User: The target is N-acetylglutamate synthase from Bacteroidota, possibly just one domain.

Target sequence: MKINYHKKKFKAVDNSATGEVDQNTLFHYSQEGDVLWAVYQGSKIRLGTITGVVKEDGTLEFSYQHVNEHGEIKSGKCVSQPEILEDGRIKLHEQWQWDNDGSRGESILEEVKLSDN

Starting minibinder: EEFSALVDFPREDAGAIERALEEQERSARHNPRAARVLRRLIRAFRRAVERGEGAFEYDYDDD

Computed backbone of the complex, before any changes:
Amino acid sequence: MKINYHKKKFKAVDNSATGEVDQNTLFHYSQEGDVLWAVYQGSKIRLGTITGVVKEDGTLEFSYQHVNEHGEIKSGKCVSQPEILEDGRIKLHEQWQWDNDGSRGESILEEVKLSDN
Amino acid sequence: EEFSALVDFPREDAGAIERALEEQERSARHNPRAARVLRRLIRAFRRAVERGEGAFEYDYDDD
Repeated sequence: MKINYHKKKFKAVDNSATGEVDQNTLFHYSQEGDVLWAVYQGSKIRLGTITGVVKEDGTLEFSYQHVNEHGEIKSGKCVSQPEILEDGRIKLHEQWQWDNDGSRGESILEEVKLSDN
Repeated sequence: EEFSALVDFPREDAGAIERALEEQERSARHNPRAARVLRRLIRAFRRAVERGEGAFEYDYDDD
């Protein structure tokens, strides 16, 4: 089943203690074909970017990079598995790893629906 | 309806942000579509910085 991420927004609903994304970080996803890109911002994230690929089953494999609240450039890799909720929103189960030390974590993102069309 | 979003950033970090965007663009050079998207983001970010603004226009479409 193909999942289309284009123009979808996400917020984190959970993250490992060593992650920097939280519920006030907003992700703006874009997609063309199998290419995914995004920007994210909010709370501890001054600005972040994502580039990666969308697999046929909807799994995302991407690199992320952001400037954190301390002005540090942080980066890593992530695999994100989609779950379609009863209301049609996408929930993302993510396993990420920091590039600098290889430490791993998990996060959960959920799609945020726009109130206007 | 929405073609773009206005994405806030702290102006005092513009230099660090630009460097992060440029590094990610270089890392994506094996994927020309991703690299093109990042170059467009960098241009939009630079325009906002040049205007003294604390937000930039993120274009959802690559066209």

Reply: Every structure and effect described here comes from a model's prediction of the interface, not from measurement.

User: What happens with binder valine 7 to serine plus aspartate 8 to arginine? Val7 rests against target Gln41, while Asp8 grazes target Gln41 and Arg46.

Reply: The pair is predicted to be deleterious. No reliable pose emerges. Lost valine packing or a positive charge near target Arg46 could be responsible.

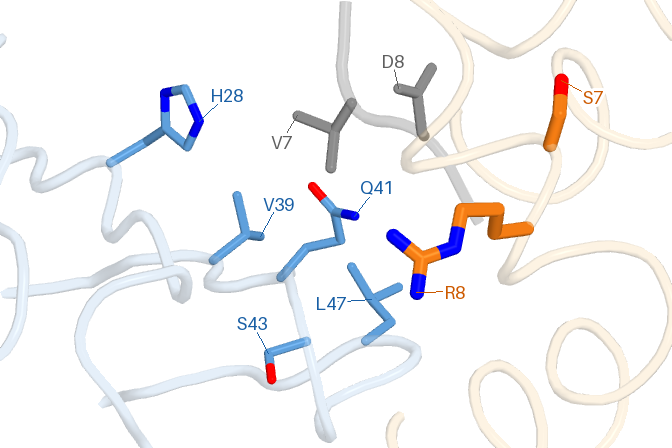
Valine 7 to serine and aspartate 8 to arginine, overlaid on the parent's pose near target Gln41, with old side chains gray, new ones orange and target residues blue. Only one of the repeated predictions is pictured each time, with dashes for its possible hydrogen bonds; the description keeps to bonds found in a majority of the models.

User: And proline 10 to tryptophan? This loop proline lies against target Arg46.

Reply: The predicted effect is negative, and the binder's placement becomes uncertain. The loop may need proline's rigidity or lack room for tryptophan.

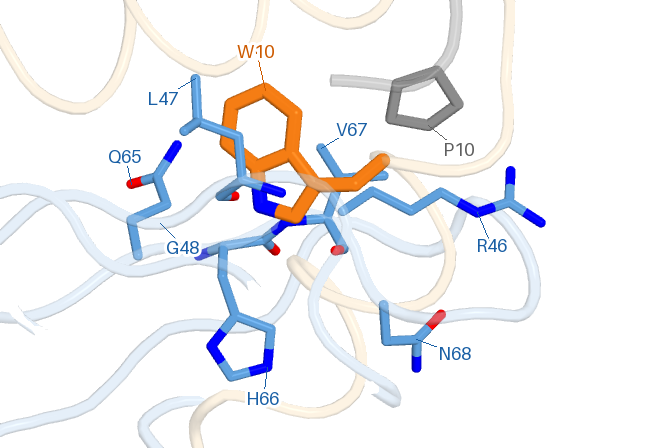
Proline 10 to tryptophan, overlaid on the parent's pose near target Arg46.

User: What about alanine 5 to glutamine with alanine 16 to leucine? Ala5 brushes target His28, and Ala16 brushes target Val67, Gly71 and Ile73.

Reply: Together they are predicted to be neutral, so the parent stays. Gln5 hydrogen-bonds to target His28 and Leu16 meets target Val67 and Gly71, but binder Tyr60 loses its backbone hydrogen bond to target Ser30, perhaps offsetting those additions.

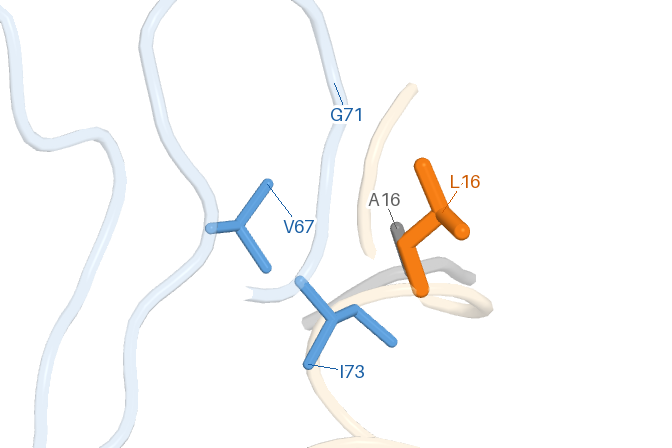
Alanine 16 to leucine, beside target Val67, Gly71 and Ile73.

User: How does valine 37 to glutamate fare? This second-helix valine touches target Trp37.

Reply: It is computed to be unfavorable, with no dependable pose. A charged carboxylate probably suits that aromatic surface poorly.

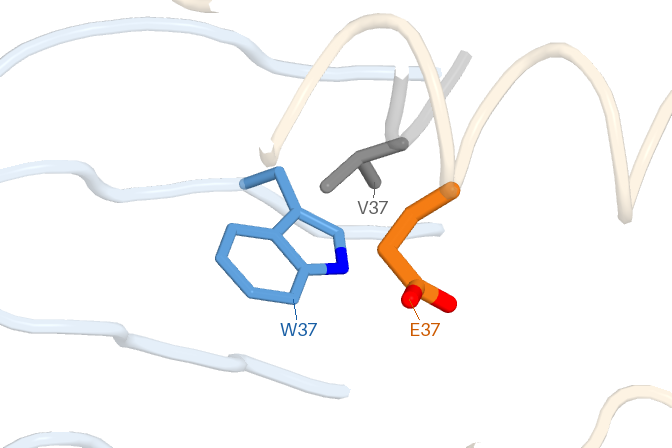
Valine 37 to glutamate, beside target Trp37.

User: And isoleucine 17 to phenylalanine, in the first helix? Ile17 contacts target Leu47 and Val67.

Reply: This gives a predicted loss, and the model cannot place the binder confidently. The ring may fit this hydrophobic patch less well than isoleucine.

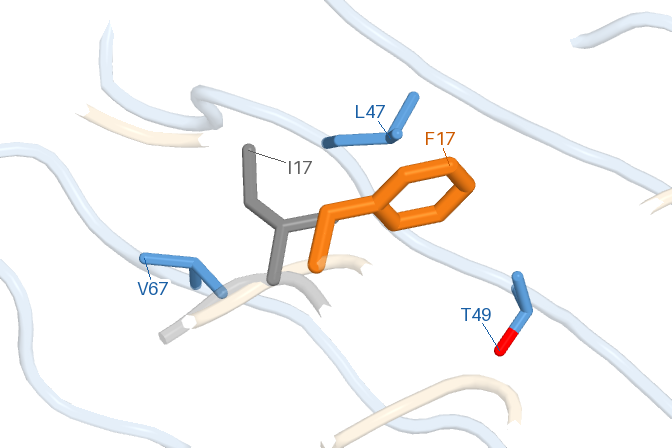
Isoleucine 17 to phenylalanine, beside target Leu47 and Val67.

User: What of alanine 34 to leucine with aspartate 63 to asparagine? Ala34 just reaches target Thr51, and Asp63 has no stable contact.

Reply: The predicted gain is large, and this mutant becomes the parent. Leu34 nestles against target Val35, Trp37 and Thr51, while Asn63 remains unengaged. Filling that largely hydrophobic patch is the likely cause, though neither substitution is tested alone.

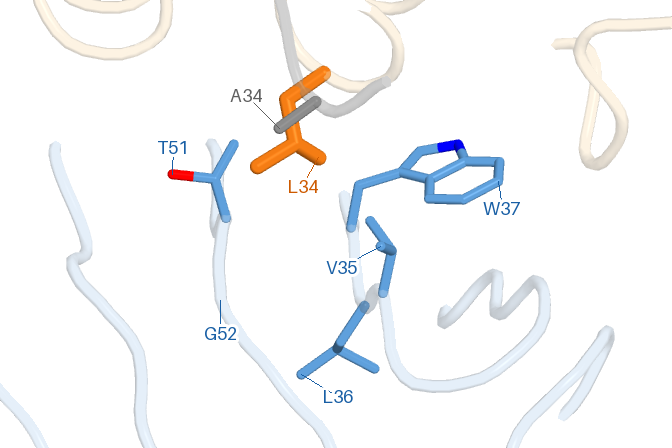
Alanine 34 to leucine, beside target Val35, Trp37 and Thr51.

User: And glutamine 24 to valine? Gln24, in the first helix, hydrogen-bonds to target Thr49 and Thr51 and touches target Gln65.

Reply: It is predicted to be beneficial and is carried forward. Val24 keeps only the Gln65 contact, and binder Ala20 loses its backbone hydrogen bond to that residue. The contacts don't explain the gain, though burying valine may cost less than burying a polar amide.

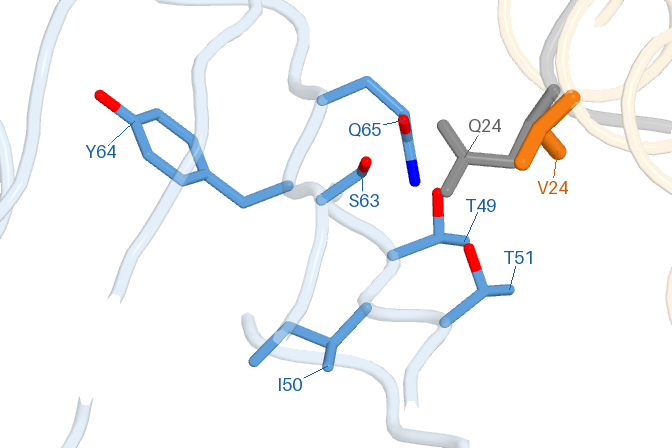
Glutamine 24 to valine, beside target Thr49, Thr51 and Gln65.

User: What about tyrosine 60 to tryptophan? This loop tyrosine leans on target Lys7 and His28, hydrogen-bonds to His28, and makes a backbone hydrogen bond to target Ser30.

Reply: The predicted effect is strongly negative. No trustworthy pose remains, suggesting that the larger ring cannot reproduce tyrosine's fit and hydrogen bonding.

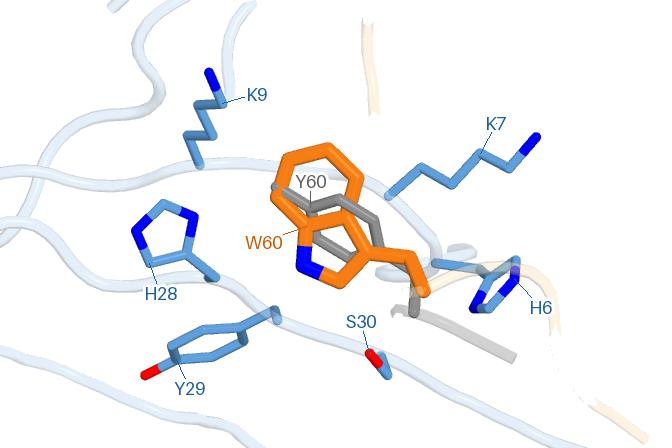
Tyrosine 60 to tryptophan, beside target Lys7, His28 and Ser30.

User: And glutamate 2 to leucine? In this parent, Glu2 only skims target Lys7.

Reply: A large loss is predicted. Yet Leu2 makes a backbone hydrogen bond to target Lys7 and touches target Leu114, while binder Asp61 gains a salt bridge to Lys7. These contacts leave the loss unexplained, though the missing negative charge may matter.

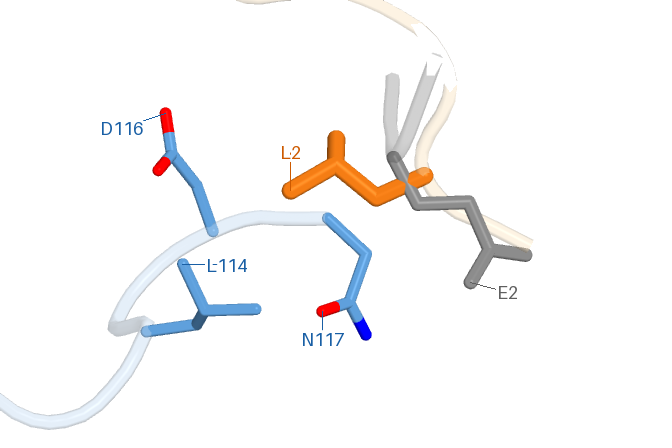
Glutamate 2 to leucine, beside target Leu114.

User: What does alanine 20 to methionine do? Ala20, in the first helix, sits against target Ile73.

Reply: It is computed to be favorable and joins the parent. Met20 spans target Gln65, His66, Val67 and Ile73, its long, flexible chain apparently covering surface that alanine cannot reach.

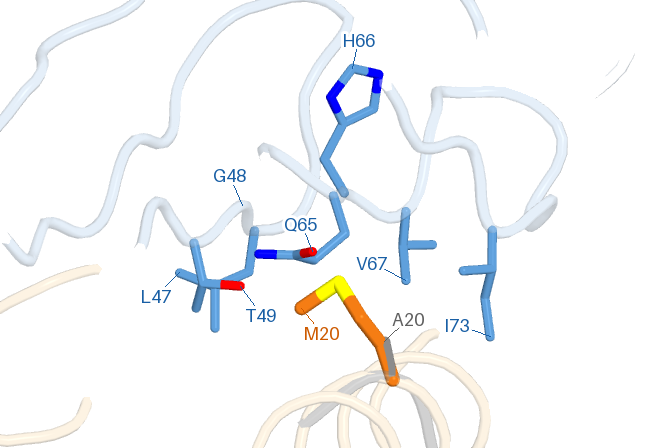
Alanine 20 to methionine, beside target Gln65, His66, Val67 and Ile73.

User: And phenylalanine 56 to valine? Phe56, on the second strand, contacts target Leu47.

Reply: This is predicted to be strongly deleterious. Val56 has no lasting target contact, binder Ile17 leaves target Arg46, and binder Leu41 leaves target Val39. The ring probably both reaches the target and supports neighboring side chains.

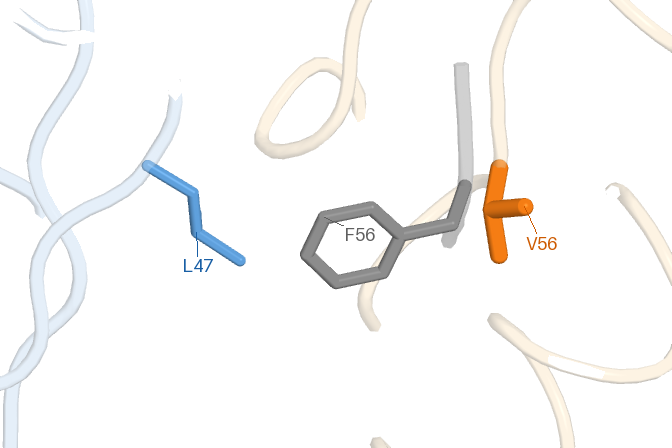
Phenylalanine 56 to valine, beside target Leu47.

User: What about glutamate 1 to asparagine with tyrosine 60 to glutamate? Glu1 grazes target Lys7, and Tyr60 still engages target Lys7, His28 and Ser30.

Reply: The pair is computed to be highly unfavorable. Asn1 makes no stable contact, Glu60 makes only faint ones, and binder Tyr58 loses target His28. Removing the tyrosine is the likelier cause, given the tryptophan mutant, but Asn1 may contribute.

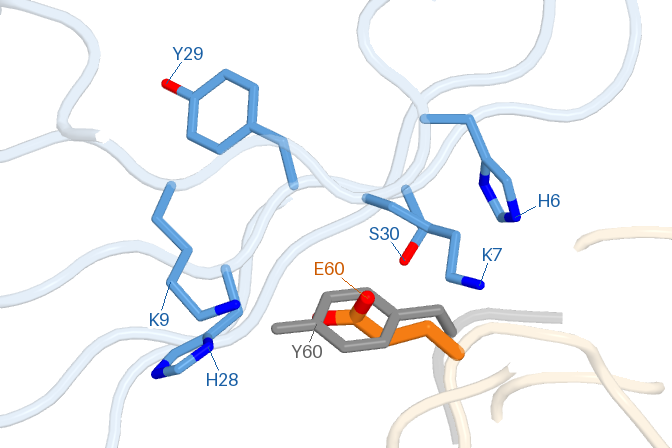
Tyrosine 60 to glutamate, beside target Lys7, His28 and Ser30.

User: And tyrosine 58 to isoleucine? This second-strand tyrosine contacts target His28, Trp37 and Val39, and hydrogen-bonds to target Ser30 and Trp37.

Reply: The predicted effect is negative. Ile58 retains only His28, and binder Leu34 loses target Trp37. New contacts elsewhere apparently cannot replace a ring and hydroxyl that engage several residues at once.

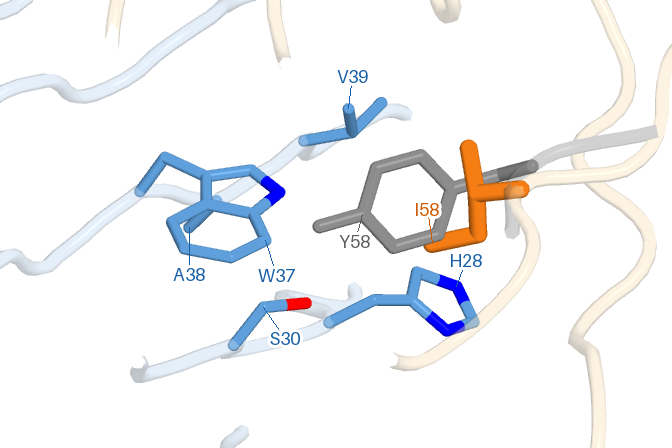
Tyrosine 58 to isoleucine, beside target His28, Ser30, Trp37 and Val39.

User: How about methionine 20 to isoleucine? Met20 covers target Gln65, His66, Val67 and Ile73.

Reply: That brings a large predicted loss. Ile20 touches the same residues, but binder Ile17 loses target Arg46 and Val67. Branching close to the backbone may disturb how the helix sits, which alanine and methionine would avoid.

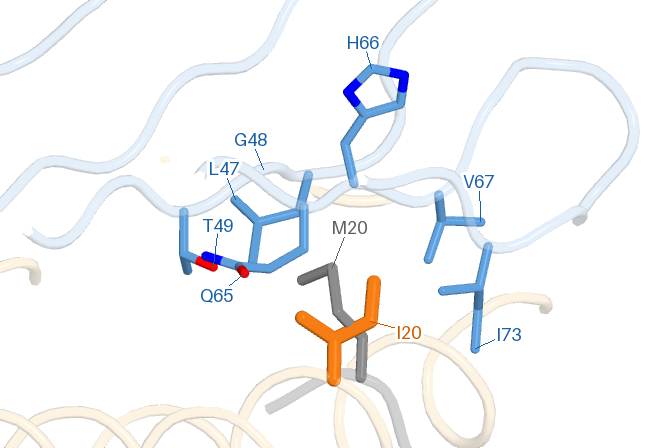
Methionine 20 to isoleucine, beside target Gln65, His66, Val67 and Ile73.

User: And valine 7 to phenylalanine with alanine 16 to leucine? Val7 touches target Gln41, and Ala16 now touches target Val67.

Reply: The combination is predicted to be strongly deleterious. Phe7 adds target His28, Val39 and Leu47, and Leu16 adds target Gly71, but binder Ile17 loses target Arg46 and Val67, and binder Tyr58 loses His28. The extra bulk may displace established contacts. Leu16 appeared earlier in a neutral pair, which points toward Phe7 without isolating it.

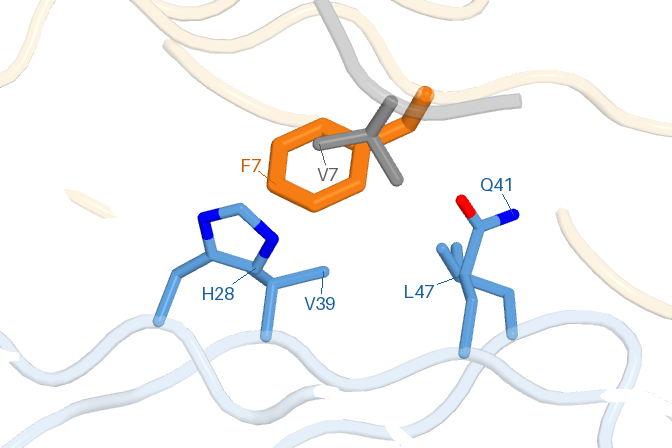
Valine 7 to phenylalanine, beside target His28, Val39, Gln41 and Leu47.

User: What about glutamate 2 to aspartate? Glu2 now makes a backbone hydrogen bond to target Lys7 and a salt bridge to target Lys9.

Reply: It is predicted to be neutral, leaving the parent unchanged. Asp2 loses both interactions and merely brushes Lys7. Considering the leucine mutant too, negative charge near these lysines may count more than any particular bond.

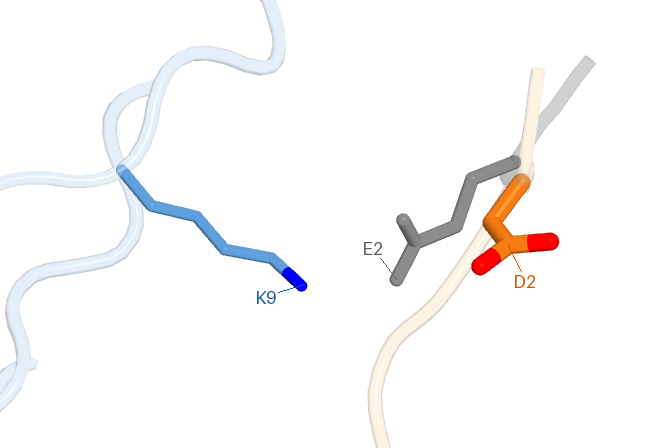
Glutamate 2 to aspartate, beside target Lys9.

User: And isoleucine 17 to leucine? Ile17 currently contacts target Arg46, Leu47 and Val67.

Reply: The computed effect is strongly unfavorable. Leu17 keeps Leu47 and Val67 but loses Arg46, while binder Asp8 gains a backbone hydrogen bond to target Gln41. Since phenylalanine also brings a predicted loss, this site seems to need isoleucine's shape as well as its hydrophobicity.

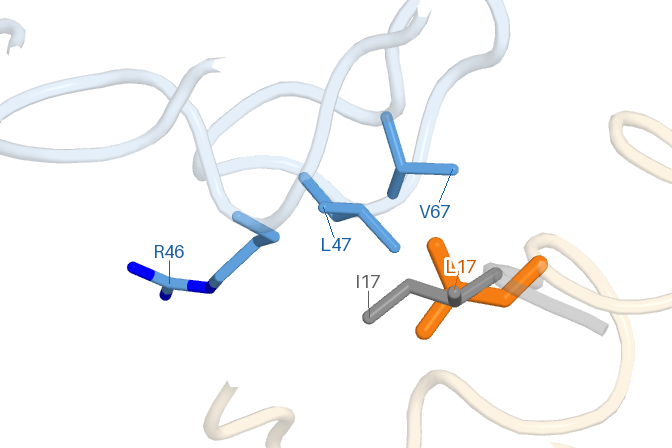
Isoleucine 17 to leucine, beside target Arg46, Leu47 and Val67.

User: Which design is best overall, and what does this target want?

Reply: The best is the current parent, carrying alanine 20 to methionine, glutamine 24 to valine, alanine 34 to leucine and aspartate 63 to asparagine. It shows a large predicted gain over the start, with a confidently modelled interface.

Final sequence: EEFSALVDFPREDAGAIERMLEEVERSARHNPRLARVLRRLIRAFRRAVERGEGAFEYDYDDN

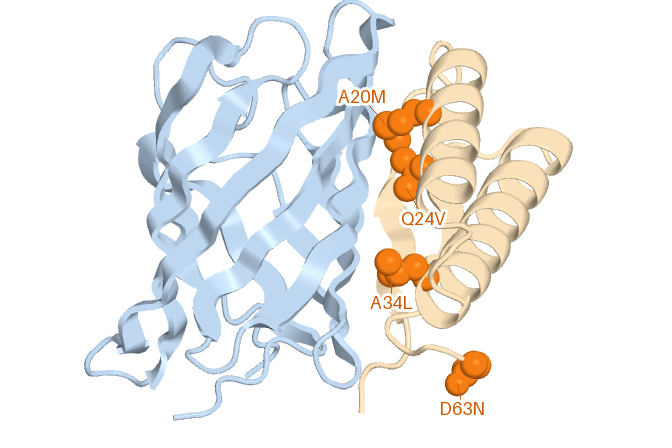
The final complex, with the target pale blue, the binder pale orange and side chains that differ from the start as orange spheres.

The predictions favor well-fitted hydrophobic side chains across the target's strands. On the binder's first helix, that means Ile17 against target Leu47 and Val67, flexible Met20 reaching target Ile73, and compact Val24 beside target Gln65. On the second, they favor Val37 and probably Leu34 around target Trp37.

They also favor keeping the binder's aromatics: Phe56 on target Leu47, and Tyr58 and Tyr60 packing and hydrogen-bonding around target His28 and Ser30. Binder Pro10 and an acidic residue at position 2 appear worth retaining.

The changes to avoid are charge at binder position 37, branching near the backbone at 20, reshaping 17, shrinking the aromatics, and extra bulk at 10, 60 and probably 7. Added contacts do not by themselves bring a predicted gain, especially when established ones are lost.